The starting design is a 115-residue nanobody set against a largely helical surface of a phosphotransferase enzyme family protein from Legionella. All structures and outcomes here are computed predictions, not measurements.

Target sequence: MISCGDVTLRHLFKEKVDPALLNTGVLNYTKIQRTVENKLPKLIALNIPDWRIGKIPLLYHGLIEQEEFLISDGLSKEEITALKNAYEFCTTLCKSLSKYQISETMNHCDFQDNNMVLNQKTGNISIIDWGETVITHPFLSLSGCLWNITYFHEIKPSDKIYEDFQRQWISPWLDMHQERDLLDALKITTQLTGIFAALGYKRMYVATMAQTRTVQQEHPGSVAGCLRSFLTESRLA

Starting nanobody: QVQLQESGGGLVQAGGSLRLSCAASGSLFGLLTVTWYRQAPGKQREWVATMNNLGRTVYASSVEGRFTLSRDNAKNTVYLQMNSLKPEDTAVYYCNLDYLPFGYWGQGTQVTVSS

Modelled complex:
């Protein structure tokens, strides 16, 4: 809900990102994630999808077996074969990520500065648009947010400010984990982002397919593009 | 909004060389992984080579040792140096920028290698 005096952080950052303000928004969000860690059975009872990392290989397999759909969204048969061959890479990433024992929790699925709203009178930052929430690894939200600041604000992964964001945003987990391990886990979630995003777009395609203007009609090729991104990760590994 | 332009294709004799360019508008180029694909008439699109934003490269076995990727971030351009060209390298070459969710594709540039 946006009222008079509210403004998105994306709007405020049109000229330049304010790192302190962005960090506040992210840390407000991660506080919610940490609080929800012990409430997963309640979330599952509310039919929030369970996409925890241990389930990702099965979800991935189910998606890449839908060859007719994948071709309709723009993948070639060569790419589908390559994605099937990358199943072991997907499994390896998920096992490696699970070794860090970072508690899984709710994930917004569209966590970015355009969904962070500053109340200019109070200084409070609220997170909006939770409609696509799933249960999964908390760092997938952080990886998505890092991707968005590179796109909208021209912050390169090689920039010092990007590294600073990584360290700041994982800091709530320093109570139980070492920083190097958290940074390694964050890297693995970045490598899984293509699969996670593909699952998200497929969910939206299915949810709207009976409507006049489907998500697939509005964003054609989104599942294919996300899977192609994962394929690229597997090739560079 | 990113726009891609491939260039550098043409006709060359077997054993010759060409350098393809993939130039991007906008500031995102230095942030993104660039992949080259090619498609010969009647064949499926095939992967050729990939370079990430840090300069790491990987090549398909059919081109490894003959093709080399490089990038010039000041010019927002990735180059594909193609040496020792063979008739089977004849194809339309496409560059793809890995930008979620759908990526950006160029329109392609024709490479023809005569025997």
């Amino acid at each position: 809900m946006i009222s008079c005096g509210d403004v998105t952080l994306r709007h405020l950052f049109k000229e330049k990102v304010d790192p302190a303000l962005l960090n506040t928004g992210v840390l407000n969000y991660t506080k919610i994630q940490r609080t929800v860690e012990n409430k997963l059975p309640k979330l599952i009872a509310l039919n929030i999808p369970d996409w925890r990392i241990g389930k990702i290989p099965l979800l991935y397999h189910g998606l890449i077996e839908q060859e007719e759909f994948l071709i309709s969204d723009g993948l070639s048969k060569e790419e589908i074969t390559a994605l099937k061959n990358a199943y072991e890479f997907c499994t390896t990433l998920c096992k490696s990520l699970s070794k860090y024992q970072i508690s899984e929790t709710m994930n917004h699925c569209d966590f970015q500065d355009n969904n962070m709203v500053l109340n200019q009178k109070t200084g409070n930052i609220s997170i909006i648009d939770w409609g696509e929430t799933v249960i999964t690894h908390p760092f997938l939200s952080l990886s998505g947010c890092l991707w968005n600041i590179t796109y909208f604000h021209e912050i390169k992964p090689s920039d010092k400010i990007y590294e600073d964001f990584q360290r700041q945003w994982i800091s709530p987990w320093l109570d139980m984990h070492q920083e190097r391990d958290l940074l390694d886990a964050l890297k693995i979630t970045t490598q899984l982002t293509g699969i996670f995003a593909a699952l998200g777009y497929k969910r939206m395609y299915v949810a709207t397919m009976a409507q006049t203007r489907t998500v697939q009609q509005e964003h054609p090729g989104s599942v294919a593009g996300c899977l192609r991104s994962f394929l690229t990760e597997s090739r560079l590994a | 909004q990113v726009q891609l332009q491939e260039s550098g294709g043409g006709l060359v004799q077997a054993g010759g060389s060409l350098r393809l360019s993939c130039a991007a508008s906008g500031s995102l180029f230095g942030l993104l992984t660039v992949t080259w694909y090619r498609q010969a008439p009647g064949k499926q699109r095939e992967w050729v080579a990939t370079m990430n934003n840090l300069g790491r490269t990987v090549y398909a076995s059919s081109v490894e040792g003959r093709f080399t990727l490089s990038r010039d971030n000041a010019k927002n351009t990735v180059y594909l140096q193609m040496n020792s060209l063979k008739p089977e390298d004849t194809a339309v070459y496409y560059c793809n920028l890995d930008y979620l969710p759908f990526g950006y594709w160029g329109q392609g540039t024709q490479v023809t290698v005569s025997s």

Numbering runs sequentially along each chain, without an antibody scheme. The binder's CDR3 loop lays residues 98 to 101 against target W147, Y151, T193, Y201, C226 and S229. CDR1 meets the target between T150 and P157, CDR2 covers target R235 and L236, and the framework reaches target E79 and R228.

## Candidate 1

Does Y104G, in CDR3, help or hurt binding?

Result: It is predicted to hurt badly. Binder Y104 only grazes target Y151, yet with glycine the nanobody cannot be placed reliably. So slight a contact does not explain the loss; perhaps the tyrosine supports the loop's shape.

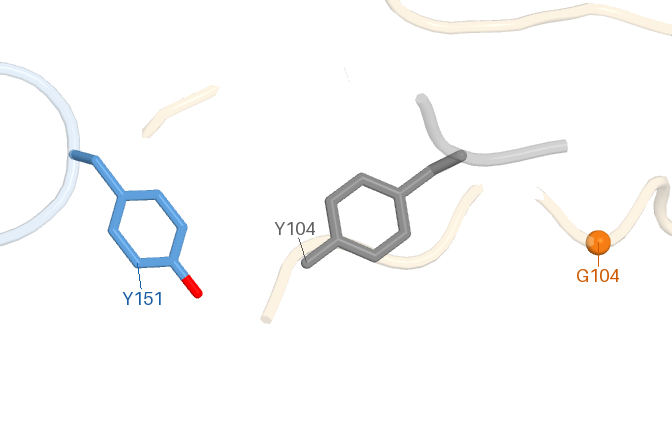
Y104G overlaid on the earlier pose near target Y151, with the old side chain gray, the new residue orange and the target blue. These views use one predicted model apiece and draw its polar contacts as dashes; only those that persist from model to model count as bonds in the text.

## Candidate 2

What would you expect N52I, in CDR2, to do to binding strength?

Result: Much weaker binding is predicted. Binder N52 rests against target L236, and although isoleucine might seem a natural partner for leucine, no dependable binding arrangement emerges. Its branched, nonpolar side chain may suit the loop poorly.

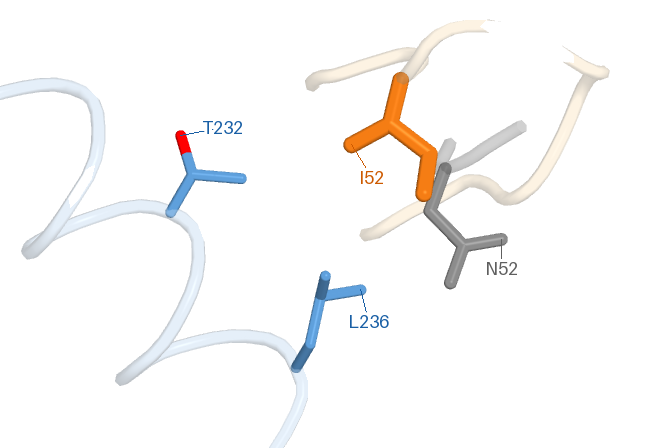
N52I beside target T232 and L236.

## Candidate 3

How would N52D/P101V/Y104P change engagement with the target?

Result: Modelled engagement weakens sharply. Binder N52 touched target L236, Y104 brushed target Y151, and P101 lay against target Y201 with a backbone hydrogen bond to C226. The variant's placement is uncertain, and no single swap can be blamed.

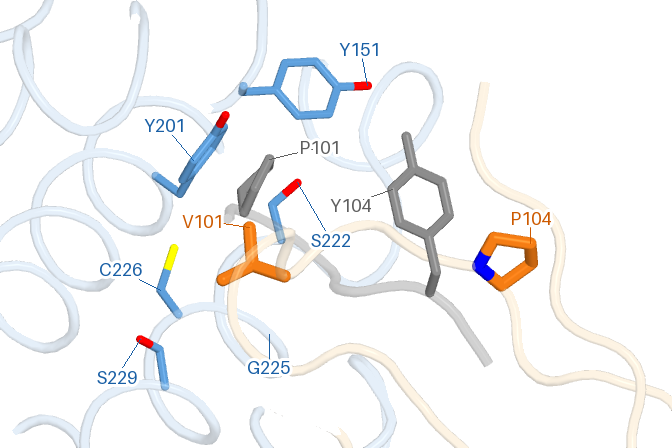
P101V and Y104P with target Y151, Y201 and C226.

## Candidate 4

How does Y99R/P101I fare against the best design so far?

Result: It is predicted to fare far worse. The swaps remove binder Y99's ring from target W147 and Y151, and P101's ring from target Y201, leaving no convincing pose. Lost aromatic packing, lost loop rigidity or both could be responsible.

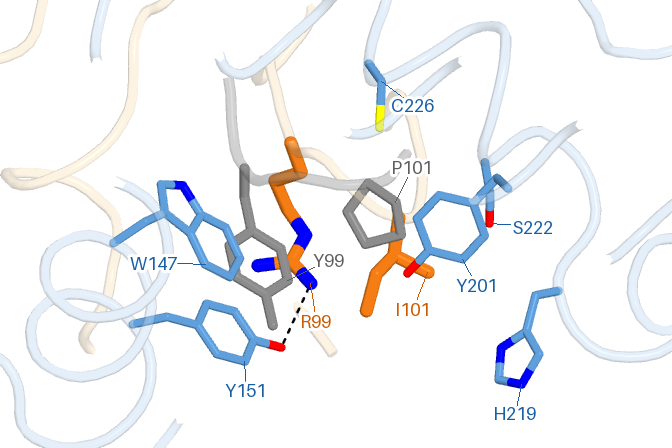
Y99R/P101I with target W147, Y151 and Y201.

## Candidate 5

How would you rate L100M, in CDR3, against the best design so far?

Result: It is predicted to outperform it by a wide margin and is carried forward. Methionine touches the same target residues as leucine: W147, T193, C226 and S229. The partners alone do not explain the gain, but a longer, more flexible chain may fit among them more comfortably.

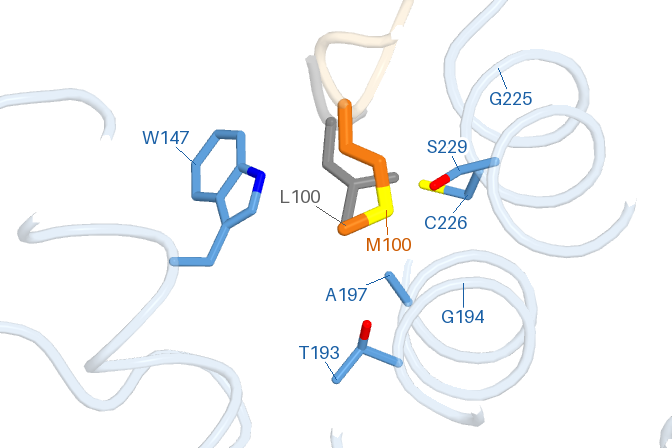
L100M among target W147, T193, C226 and S229.

## Candidate 6

Does the CDR3 pair P101G/G103D help or hurt?

Result: It hurts predicted binding greatly. Binder D103 gains a salt bridge to target R228, and G101's backbone bonds to target S229. However, proline's packing against target Y201 and S222 disappears, as do its backbone bonds to G225 and C226. Binder M100 also loses target C226 and S229, suggesting a shifted loop.

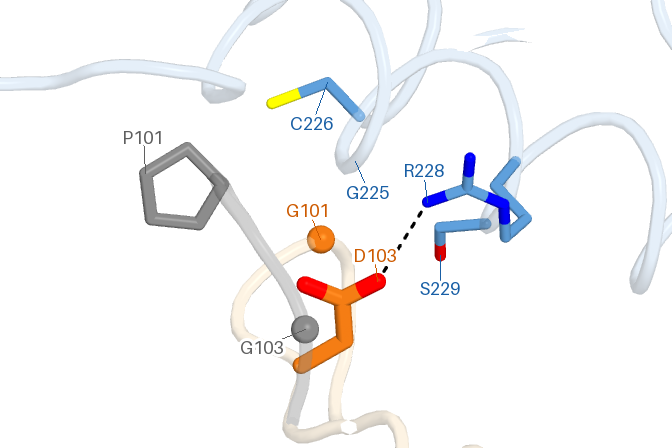
P101G/G103D near target G225, C226, R228 and S229, with the old binder overlaid on the new pose.

## Candidate 7

What should L31I/P101G do to binding strength, if anything?

Result: It is expected to weaken it. In CDR1, I31 keeps target K156 but loses T150. Binder G101 again trades proline's contacts for a backbone bond to target S229, and M100 again leaves target C226. The repetition casts suspicion on the glycine.

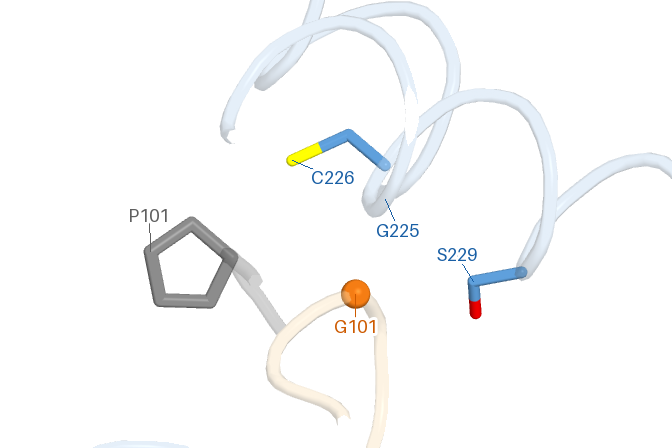
P101G near target G225, C226 and S229, with the old binder overlaid on the new pose.

## Candidate 8

How would L31I alone change engagement?

Result: Predicted engagement is about unchanged, and the swap is not kept. Isoleucine stays against target K156 and exchanges T150 for P157. Either hydrophobic residue seems to serve, which points to P101G as the liability in the previous candidate.

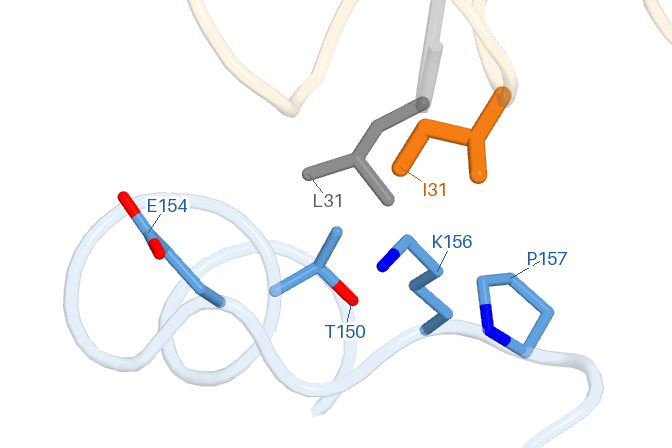
L31I beside target T150, K156 and P157.

## Candidate 9

How does V58K/D98P fare against the best design so far?

Result: It fares worse in the prediction. Binder V58, in CDR2, nestled against target R235 and L236; lysine hardly reaches them and brings positive charge near an arginine. In CDR3, proline touches target T232 but gives up aspartate's hydrogen bond to S229. Either swap could carry the cost.

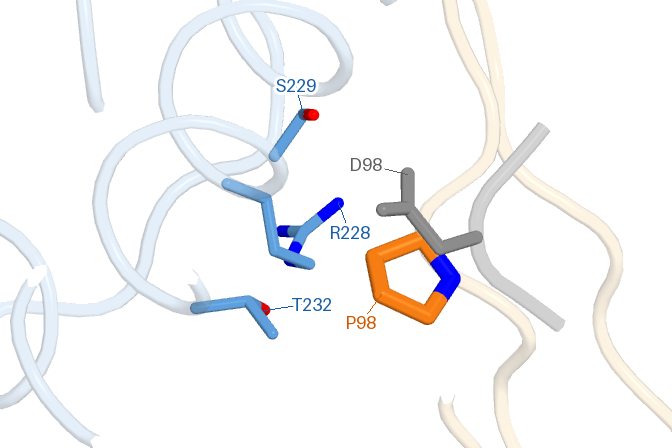
D98P with target R228, S229 and T232.

## Candidate 10

How would you rate G103D alone against the best design so far?

Result: It is predicted to fall far short. Binder G103 had no lasting contact, and aspartate forms a salt bridge to target R228. Neighbouring residues gain some packing, but binder P101 loses its backbone bond to target C226. In this version of the loop, accommodating aspartate may cost more than the charge pair returns.

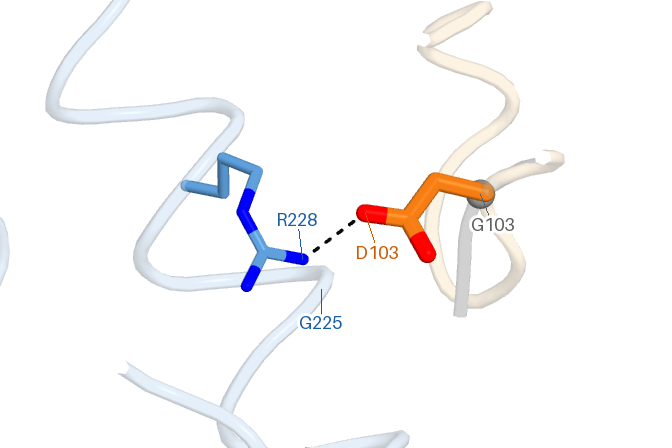
G103D beside target G225 and R228.

## Candidate 11

Does L28R/D98H/M100L help or hurt binding?

Result: It is predicted to help, and all three swaps are carried forward. In CDR1, R28 keeps leucine's contact with target Y151 and adds a hydrogen bond to its backbone. Binder H98 leaves target S229 to lie against R228 and bond to T232. Binder L100 exchanges packing against target W147 for a backbone hydrogen bond to it.

Nearby, binder Y99 bonds to target W147's backbone and F102 settles against target W147 and Y151, while CDR1 loses contacts with target E154, K156 and T232. The gain belongs to the combination and does not show that leucine beats methionine.

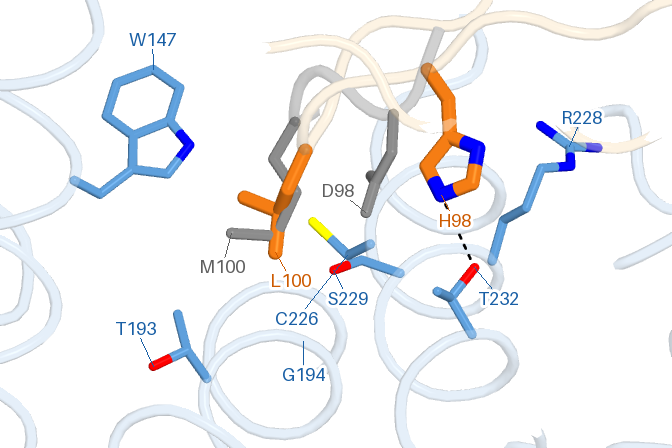
D98H and M100L with target W147, R228, S229 and T232.

## Candidate 12

What would you expect L100M/G103D to do to binding now?

Result: Stronger binding is predicted, and both swaps are kept. Binder M100 retains leucine's contacts and adds packing against target W147 and A197. Binder D103 lies along target R228 and forms a salt bridge with it, while H98 gains a bond to target G225's backbone.

Aspartate 103 may be easier to accommodate now that the binder's nearby negative D98 is gone. Methionine could also account for the whole gain, since the two are not separated here.

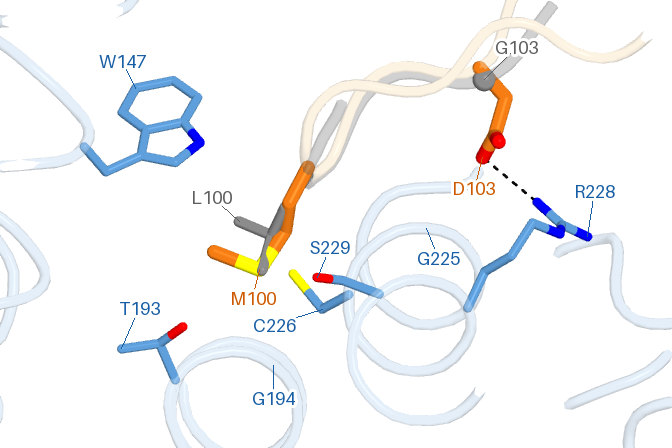
L100M/G103D with target W147, T193, C226 and R228.

## Candidate 13

How would S27E/V58A change engagement?

Result: Computed engagement stays about the same, and neither swap is kept. At this stage, neither serine nor glutamate at CDR1 position 27 holds a target contact. Binder A58 largely withdraws from target R235 and L236, suggesting that valine's packing there is dispensable.

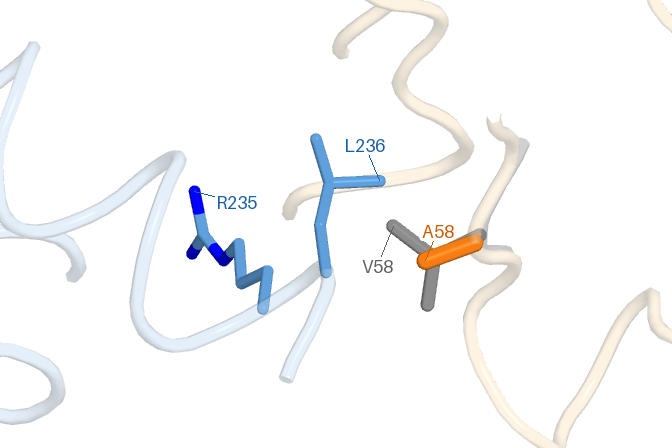
V58A beside target R235 and L236.

## Candidate 14

How does L31D/Y99W/D103Y fare against the best design so far?

Result: It is predicted to fare much worse. Charged binder D31 only skims target T150, where leucine sat snugly. Binder W99 still meets target W147, T150 and Y151 but lacks tyrosine's hydrogen bond to the W147 backbone. Binder Y103 touches target G225 and R228 but cannot form the salt bridge. Any of these losses may contribute.

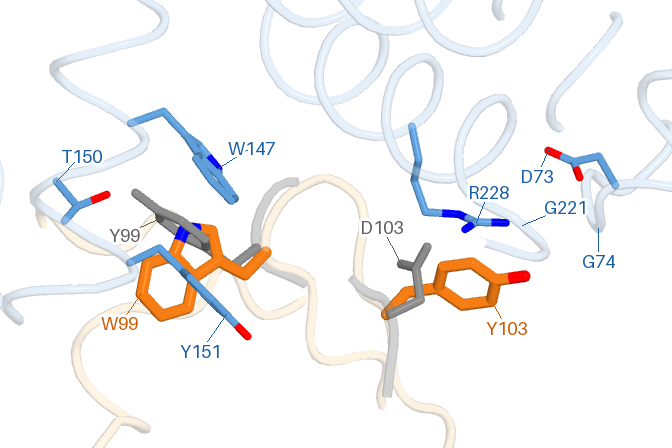
Y99W and D103Y with target W147, T150, Y151 and R228.

## Candidate 15

How would you rate R56V/M100Y against the best design so far?

Result: It is predicted to underperform it severely. In CDR2, valine loses arginine's hydrogen bond to the backbone of target L236, along with most of its packing. Binder Y100 keeps all of methionine's partners, though its rigid ring may crowd them. The two effects cannot be told apart.

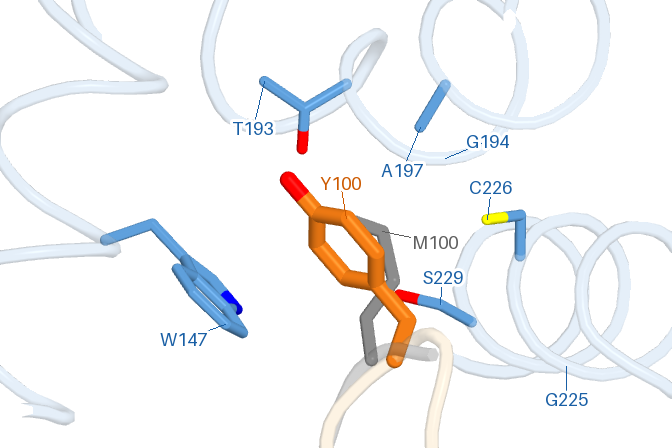
M100Y among target W147, T193, A197, C226 and S229.

## The resulting design

The best design overall is candidate 12, which differs from the start by L28R/D98H/L100M/G103D. It is predicted to bind far better, with a confidently modelled interface.

Final nanobody: QVQLQESGGGLVQAGGSLRLSCAASGSRFGLLTVTWYRQAPGKQREWVATMNNLGRTVYASSVEGRFTLSRDNAKNTVYLQMNSLKPEDTAVYYCNLHYMPFDYWGQGTQVTVSS

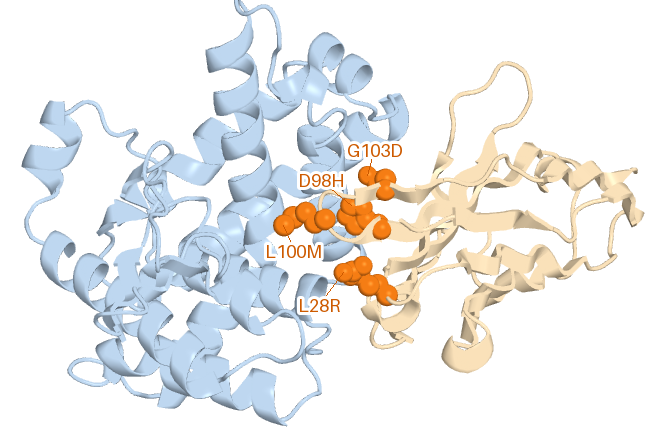
The final complex, with the target pale blue, the binder pale orange and the L28R/D98H/L100M/G103D side chains as orange spheres.

The predictions favor an interface carried by CDR3. The clearest preference is for flexible, hydrophobic methionine at binder position 100, among target W147, T193, A197, C226 and S229. Beside it, they favor tyrosine at 99, for aromatic packing and a hydrogen bond at target W147, and proline at 101, against target Y201 and S222.

Binder R28 against target Y151 and H98 against target G225 and R228 are favored as parts of a combination. Aspartate at 103 pairs with target R228, but was costly alone and was kept only in a design already carrying R28 and H98. Binder position 31 accepts leucine or isoleucine, while glutamate at 27 and alanine at 58 are tolerated together.

The predictions argue against the binder swaps Y104G and N52I and, on evidence from combined swaps, against replacing P101 or R56, adding charge at 31 or 58, or putting proline at 98 or tyrosine at 100. They also discourage trusting a new salt bridge without checking what the surrounding loop gives up.